Mutational analysis of a minibinder designed against bacterial TsaE

The starting design was an 80-residue minibinder with three helices, modelled lying across several surface loops and short helical segments of the bacterial tRNA threonylcarbamoyladenosine biosynthesis protein TsaE. No binding was measured, and every structure and effect described here is a prediction.

Target sequence: MTGRWTVASEKEMTNLAHAFYSSVRPGSVVTLNGNLGAGKTFFVKAFCKAAGVPASSSPTFAIVNSYLGEYRIYHFDFYRIKNSLELHDIGIEEYLADPEAVSFIEWADLFPDVLPKRRINIVIEETGQNSREVTIEEL

Starting binder sequence: MLEYLMELHRLQEKFRTIQRRIEALKKDPNGDPEELARLLRRFNETREQIWAVEEEMQDKGFEVDYDYNDGKAVLEELLQ

Folding the sequences together gives this model.
């Protein structure tokens, strides 16, 4: 699923995340970039709900969280990382190589060297109070 | 609680401004590398200030929903 969408509400962002869930398969790595408050965590939570994961809090202060829905979902938040040694210490490469999981990485551009070349990149840009522009591309 | 939410909102707005300036400078072929370095330092400093406020709120048992507007909607509701 690739393209550019304008969303004007949380409901429209939820609908986009649910459509994205229908298009993605286990083994995918999904990077999420955008300003603070753009809706990255909201997108991941909506995706997890579509995948059958029970409602759960975002990993506000954790490097990685693991959820189980129709398949395993890893959620990384690079915003909380001081240096790349923390990512290597947890063995991030093994997480991202898991063929049975989908991995989401918020703030991925902070540590680009650990990202696999093949990934789905999502950029969420704030265009107004409740409006966003979402770009999804395959790298 | 209100004091923490107001400080958090102020820092988040500062952080968003810094992010936008960094992104604009990265796209500018004539961008000043010294300004970029200064903005990256401010990015890290502001992020640490946000972390400190968040830790204080958590220590006091406050939770703020960061899902869409990073607490902005909660602050606006409290100010009504």
């Amino acid at each position: 699923m690739t393209g550019r969408w304008t969303v004007a509400s949380e409901k429209e962002m939820t609908n986009l995340a649910h459509a994205f869930y229908s298009s993605v398969r286990p083994g995918s790595v999904v990077t999420l970039n955008g300003n603070l408050g753009a809706g990255k965590t909201f997108f991941v939570k909506a995706f997890c709900k579509a995948a059958g994961v029970p409602a759960s809090s975002s990993p506000t202060f954790a490097i990685v969280n693991s959820y189980l829905g129709e398949y395993r979902i890893y959620h990384f938040d690079f915003y909380r990382i001081k240096n790349s040694l923390e990512l290597h210490d947890i063995g991030i490469e093994e997480y991202l190589a898991d063929p049975e999981a989908v991995s989401f990485i918020e703030w991925a551009d902070l540590f680009p060297d650990v990202l696999p070349k093949r990934r789905i990149n999502i950029v969420i840009e704030e265009t107004g109070q409740n409006s966003r522009e979402v770009t999804i591309e395959e790298l | 609680m209100l004091e923490y939410l107001m400080e958090l909102h102020r820092l988040q707005e500062k952080f968003r401004t810094i992010q936008r300036r960094i992104e604009a400078l990265k796209k500018d072929p004539n961008g000043d590398p010294e300004e970029l370095a200064r903005l990256l330092r401010r990015f890290n400093e502001t992020r640490e200030q946000i972390w400190a406020v968040e830790e204080e709120m958590q220590d006091k048992g406050f939770e703020v929903d960061y899902d869409y507007n990073d607490g902005k909607a909660v602050l606006e509701e409290l100010l009504q």

Residues below are the binder's unless assigned to the target. From helix 1, Gln12, Phe15, Arg16 and Gln19 gathered around target Leu36, with Phe15 also reaching target Tyr79 and Trp107. Helix 2 ran past target Phe61, Tyr79, Arg80, Lys82, Trp107 and Leu110, while helix 3 met target Arg132 through Tyr68 and Asn69.

The first variant carried F43L, and predicted binding weakened relative to the starting design. Phe43, in helix 2, had rested against target Trp107 and Leu110. Leucine may have covered that patch less well, but the variant could not be placed reliably.

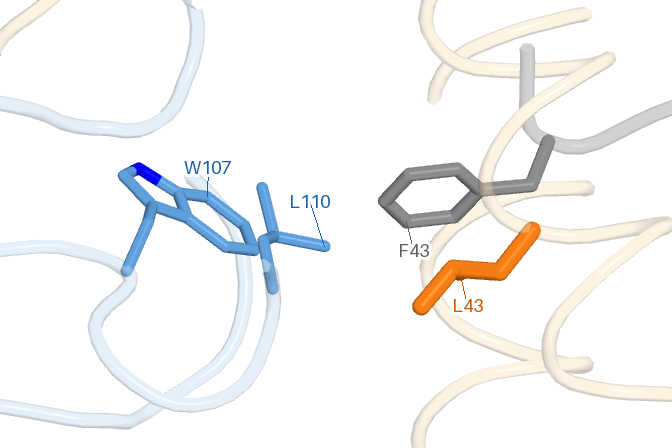
F43L beside target Trp107 and Leu110, with the old side chain gray, the new one orange and target residues blue. Here and below, any dashes link polar atoms that lie close in one sampled model; the description keeps to bonds found in a majority of the models.

According to the model, R20K, E54D and K72E together decreased binding, leaving the placement uncertain. Arg20 and Lys72 had only grazed the target, whereas Glu54 in helix 2 had formed a salt bridge with target Arg80, which the shorter aspartate might struggle to reach.

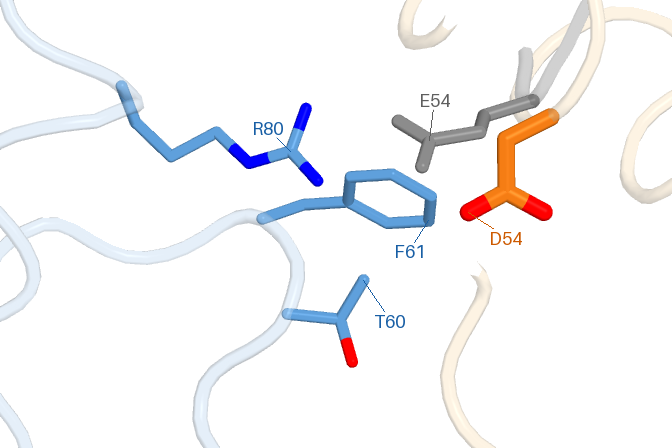
E54D near target Thr60, Phe61 and Arg80, with the variant overlaid on the earlier pose.

For R47K, I50H and Y66L, predicted binding was lower, again without a dependable arrangement. Arg47 in helix 2 had hydrogen-bonded to the backbone of target Tyr79, and lysine offers fewer ways to do so. Ile50 had been peripheral, and Tyr66 had made no lasting contact.

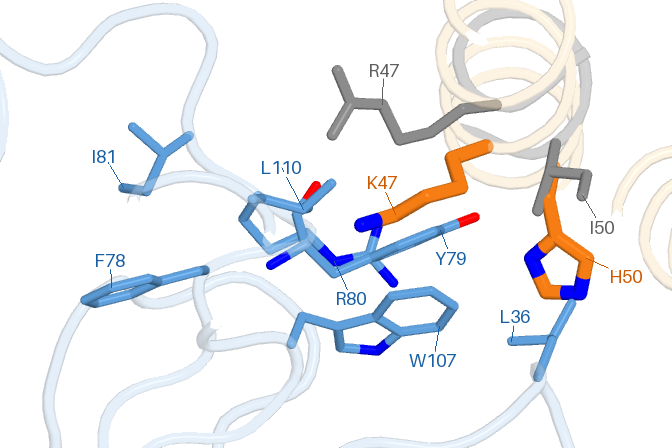
R47K and I50H overlaid on the earlier pose, near target residues including Leu36, Tyr79 and Trp107.

The mutation E76Q left predicted binding essentially unchanged. Neither side chain at this helix 3 position engaged the target consistently, so the starting design remained the best design so far.

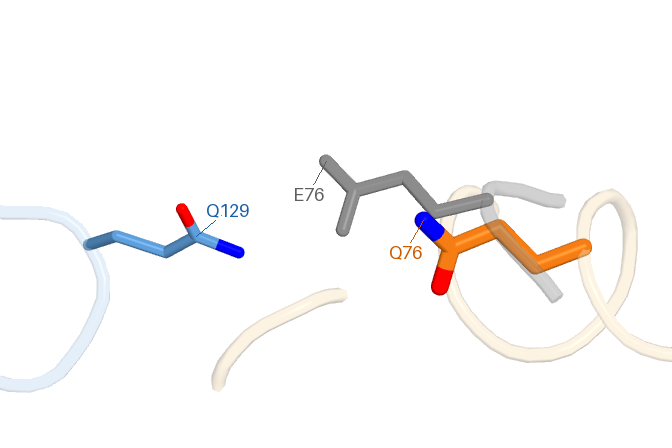
E76Q with target Gln129.

In the model, Q19F with E76S greatly increased binding, and both were carried forward. Phe19 gave up the glutamine's hydrogen bond to the backbone of target Leu36 but lay against target Gly34, Asn35 and Trp107. Arg16 gained contacts with target Asn35, while Glu54 left target Phe61. With Ser76 away from the interface, an aromatic ring covering the tryptophan and adjacent loop was the likelier cause, although it was not tested alone.

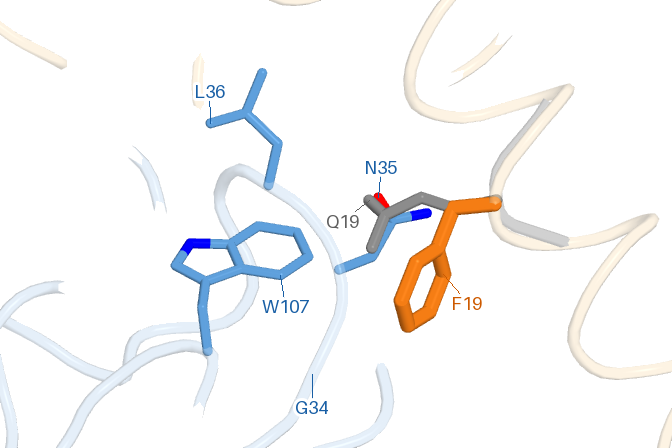
Q19F among target Gly34, Asn35, Leu36 and Trp107.

For R16V and R47L, computed binding was far lower, and no reliable complex emerged. Arg16 had lain along target Asn35 and Leu36, and Arg47 against target Tyr79. Shorter hydrophobic side chains can supply neither the reach nor the hydrogen bonds of arginine.

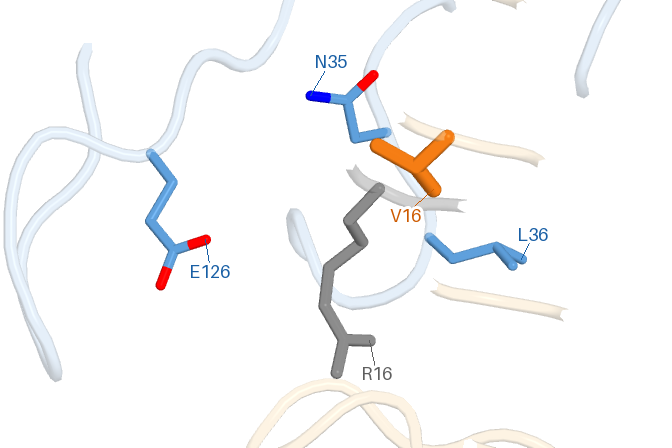
R16V near target Asn35, Leu36 and Glu126.

With Q12K, predicted binding improved relative to the best design so far, and the mutation was kept. Lysine leaned on target Leu36 as glutamine had, but the binder shifted. Lys27 gained a salt bridge with target Glu125 and Tyr66 met target Phe61 and Arg80, while Tyr68 lost contacts with target Glu10, Phe42 and Arg132. The benefit may have come from this repositioning.

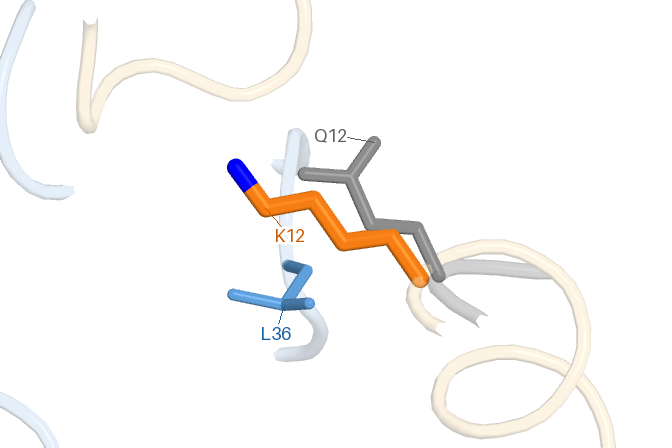
Q12K beside target Leu36.

According to the model, F19H, R20L and I50Y sharply decreased binding and left the binder's position unresolved. Histidine put a smaller, more polar ring where Phe19 had covered target Trp107. Arg20 and Ile50 had made only glancing contacts, although a bulky tyrosine could have crowded target Tyr79.

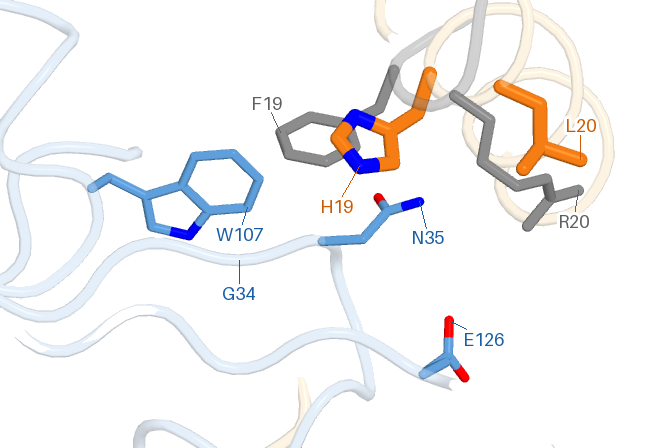
F19H and R20L overlaid on the earlier pose, near target Gly34, Asn35, Trp107 and Glu126.

For K60R and E77A, predicted binding was lower. Neither position, in helices 2 and 3 respectively, held the target before or after. The binder moved and Arg16 lost a salt bridge to target Glu126, but the contacts did not reveal why.

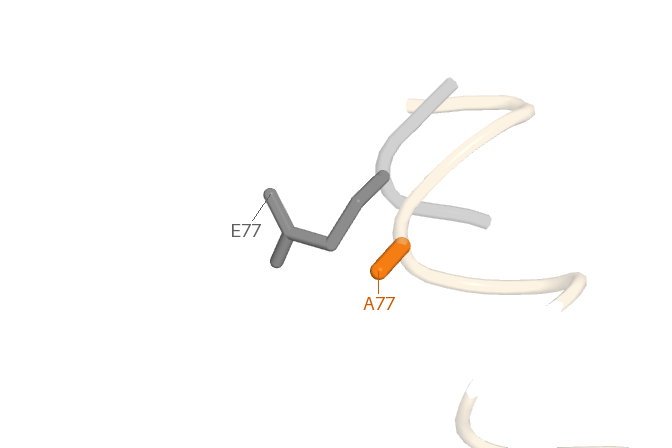
E77A, with the old binder overlaid on the new pose and no target residue close enough to draw.

The combination E23Q, Y66P and S76E weakened predicted binding. In the loop preceding helix 3, Pro66 lay against target Pro59, Thr60 and Phe61 but lacked the tyrosine's contact with target Arg80. Positions 23 and 76 stayed clear. As the binder shifted, Arg20 paired with target Glu126 in place of Arg16, and Lys27 lost target Glu125, plausibly an unfavorable exchange.

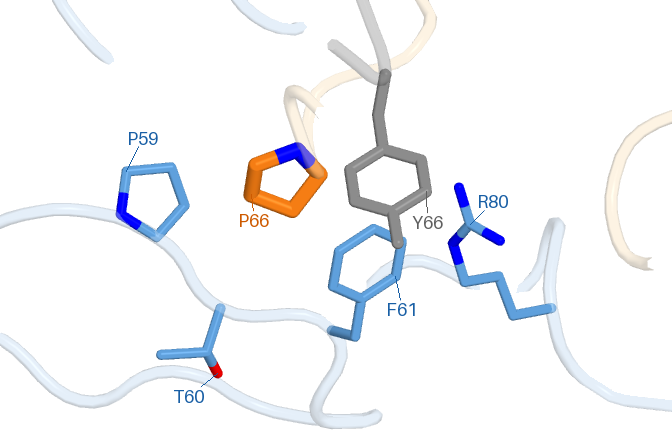
Y66P among target Pro59, Thr60, Phe61 and Arg80.

In the model, K60R, E63P and G71Q increased binding, and all three were retained. None of these positions made a persistent target contact before or after. Proline may have stiffened the loop, and replacing glycine may have steadied helix 3, but the interface itself offered no explanation.

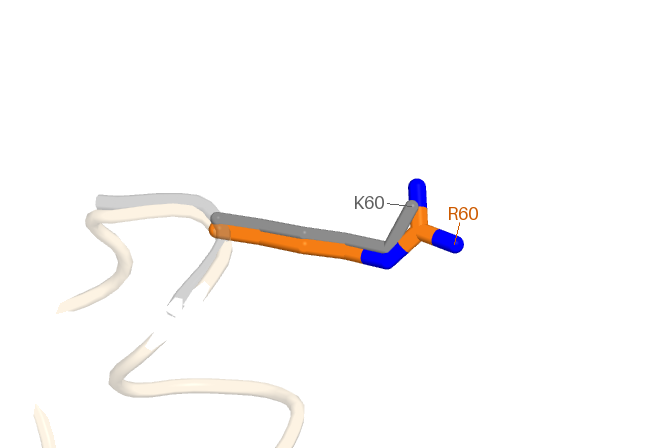
K60R, with no target residue close enough to draw.

For F43Q, D65I and S76E, predicted binding was higher, and this variant became the best design so far. Gln43 relinquished the phenylalanine's contacts with target Trp107 and Leu110, while positions 65 and 76 remained off the interface. The contacts did not account for the gain. Despite the earlier F43L result, the ring was apparently dispensable in this background.

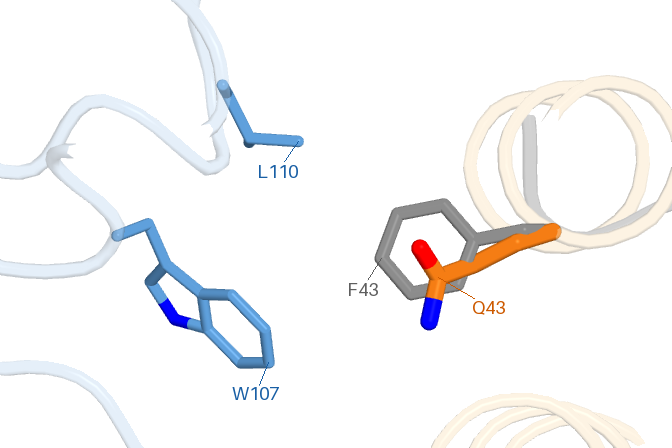
F43Q near target Trp107 and Leu110.

With R20L, R47E and Y66M, predicted binding weakened greatly, and the complex could not be modelled with confidence. Arg47 had been hydrogen-bonding to the backbone of target Tyr79 and Ile81, and glutamate cannot donate to backbone carbonyls. Removing the Tyr66 ring from target Phe61 and Arg80, or the marginal Arg20, may also have contributed.

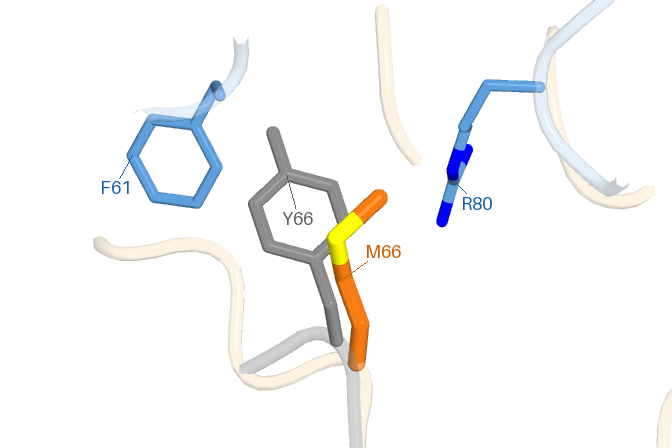
Y66M overlaid on the earlier pose, near target Phe61 and Arg80.

According to the model, E54S alone decreased binding. Serine, short and uncharged, lost the salt bridge to target Arg80, and Trp51 came away from target Tyr79. A new pairing of Glu55 with target Lys82 apparently did not compensate.

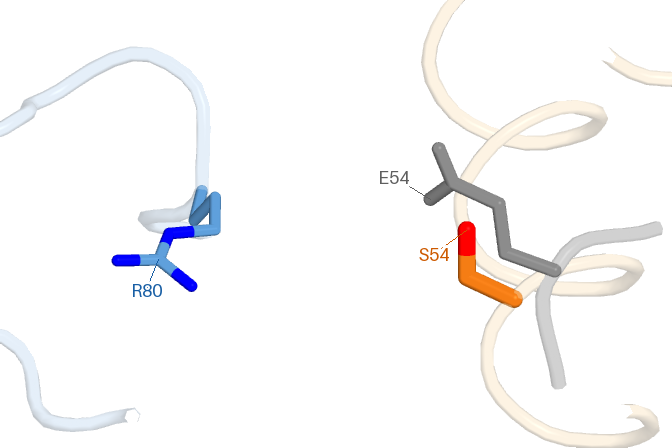
E54S near target Arg80.

For K12Y, F15L and Y68M, computed binding was much lower. Tyr12 stayed on target Leu36 and added a hydrogen bond to target Arg80, but Leu15 no longer reached target Trp107, and Met68 lost the tyrosine's contact with target Gly37. Asn69 also lost its backbone hydrogen bond to that glycine, and Trp51 left target Tyr79. Thinner aromatic packing probably outweighed the added bond.

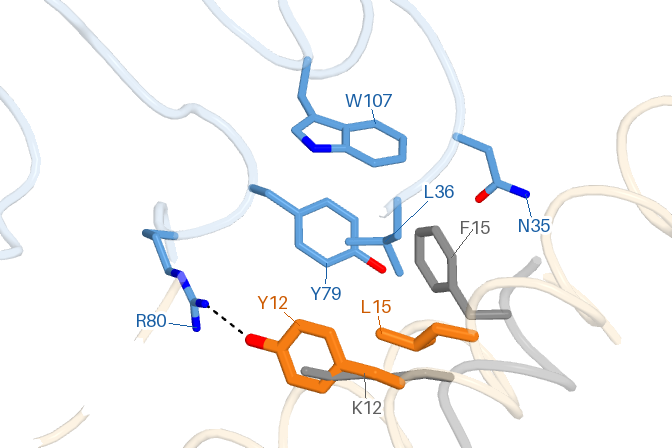
F15L and K12Y among target Asn35, Leu36, Tyr79, Arg80 and Trp107.

The mutations K14A, F19N and E48D weakened predicted binding. Asn19 hydrogen-bonded to target Asn35 but abandoned target Gly34 and Trp107, and position 14 remained uninvolved. Asp48 gained a salt bridge with target Lys82, while Arg47 lost its bond to target Ile81. New polar contacts again seemed a poor substitute for an aromatic ring.

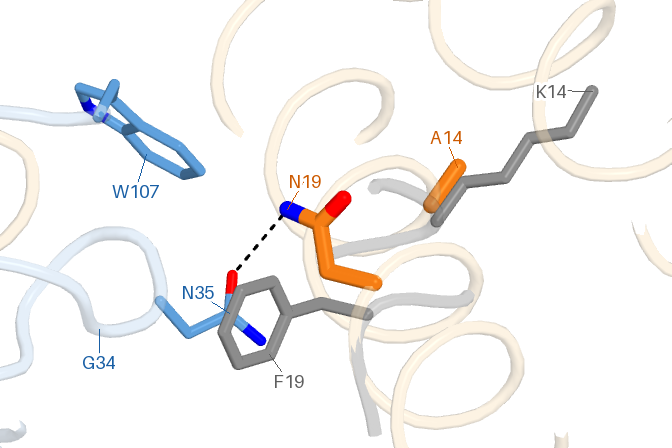
F19N and K14A, with target Gly34, Asn35 and Trp107.

In the model, R16L with R47K strongly decreased binding. Leu16 preserved the backbone hydrogen bond to target Asn35 and the packing on that loop, but lost the bond to target Leu36 and the salt bridge to target Glu126. Lys47 still touched target Tyr79 but formed no backbone hydrogen bonds. Although Arg20 and Asp70 gained salt bridges to target Glu126 and Lys45, respectively, the result suggested that at least one guanidinium group mattered beyond its packing or charge.

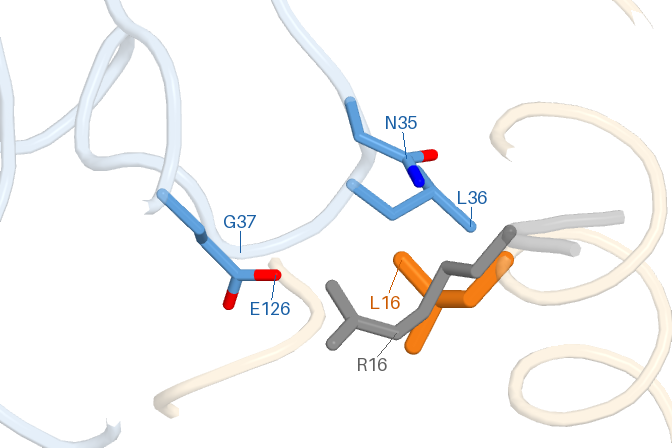
R16L beside target Asn35, Leu36, Gly37 and Glu126.

For Y66F, predicted binding was roughly steady, and tyrosine was kept. Phenylalanine remained against target Arg80 while losing target Phe61, suggesting that the hydroxyl and that second contact contributed little.

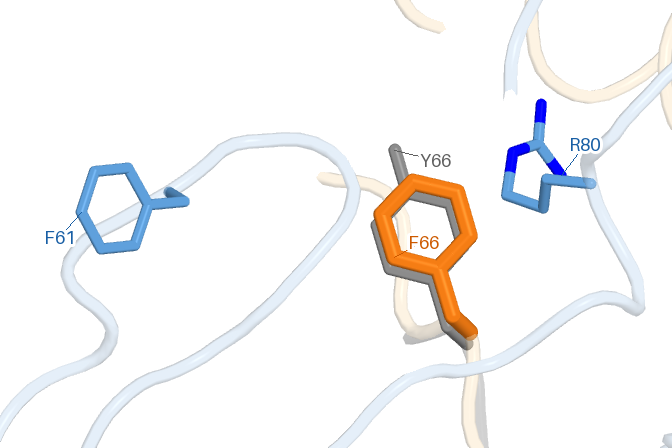
Y66F near target Phe61 and Arg80.

With R16K, F19M and E54F, predicted binding weakened greatly, and no trustworthy placement was found. Lysine has less hydrogen-bonding capacity than Arg16 had offered the target's Asn35–Leu36 loop, methionine lacks the flat face Phe19 had presented to target Trp107, and phenylalanine cannot form a salt bridge with target Arg80. Their shares could not be separated.

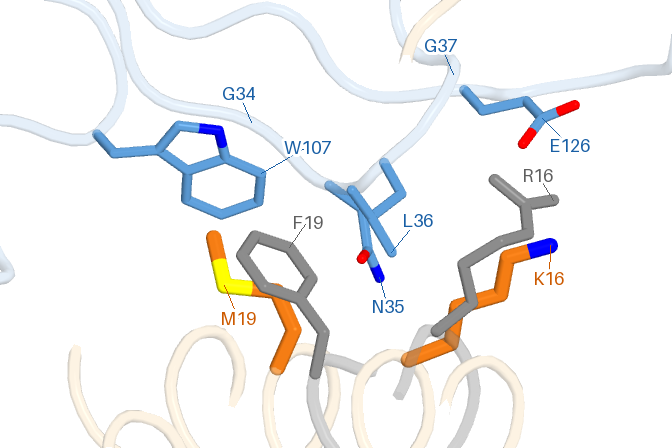
R16K and F19M near target Gly34, Asn35, Leu36, Gly37, Trp107 and Glu126.

The best design overall carried Q12K, Q19F, F43Q, K60R, E63P, D65I and G71Q, with position 76 restored to glutamate. It was predicted to bind far better than the starting design, through a confidently modelled interface.

Final binder sequence: MLEYLMELHRLKEKFRTIFRRIEALKKDPNGDPEELARLLRRQNETREQIWAVEEEMQDRGFPVIYDYNDQKAVLEELLQ

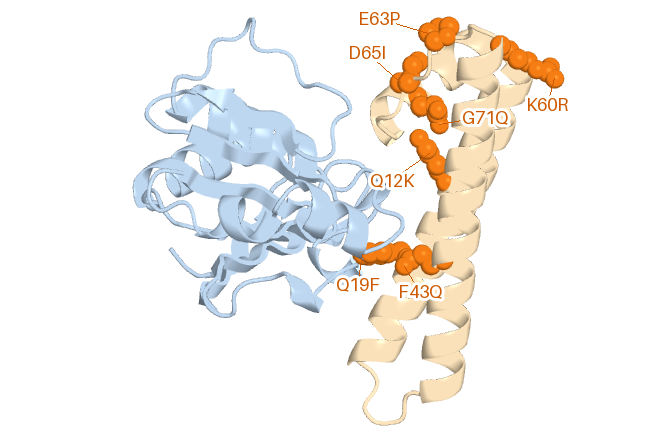
The final complex, with the target pale blue, the binder pale orange and side chains differing from the start shown as orange spheres.

The predictions favor a binder that covers target Leu36, Tyr79 and Trp107 with aromatic side chains and secures the edges with polar ones. In the best design, Phe15 and Phe19 met target Trp107, Trp51 lay across target Tyr79, Arg80 and Lys82, and Lys12 and Tyr68 flanked target Leu36. Either tyrosine or phenylalanine suited position 66, against target Arg80. Arginine was favored at 16, for the target Leu36 backbone and Glu126, and at 47, for the target Tyr79 and Ile81 backbone. Glutamate was favored at 54, opposite target Arg80, while Lys27 paired with target Glu125. The changes to avoid are replacing either arginine, removing the acid at 54, and trading the rings at 15 or 19 for smaller or more polar side chains, even where new polar contacts appear. Of these, only the loss of Glu54 was tested alone; the others are inferred from combined mutations.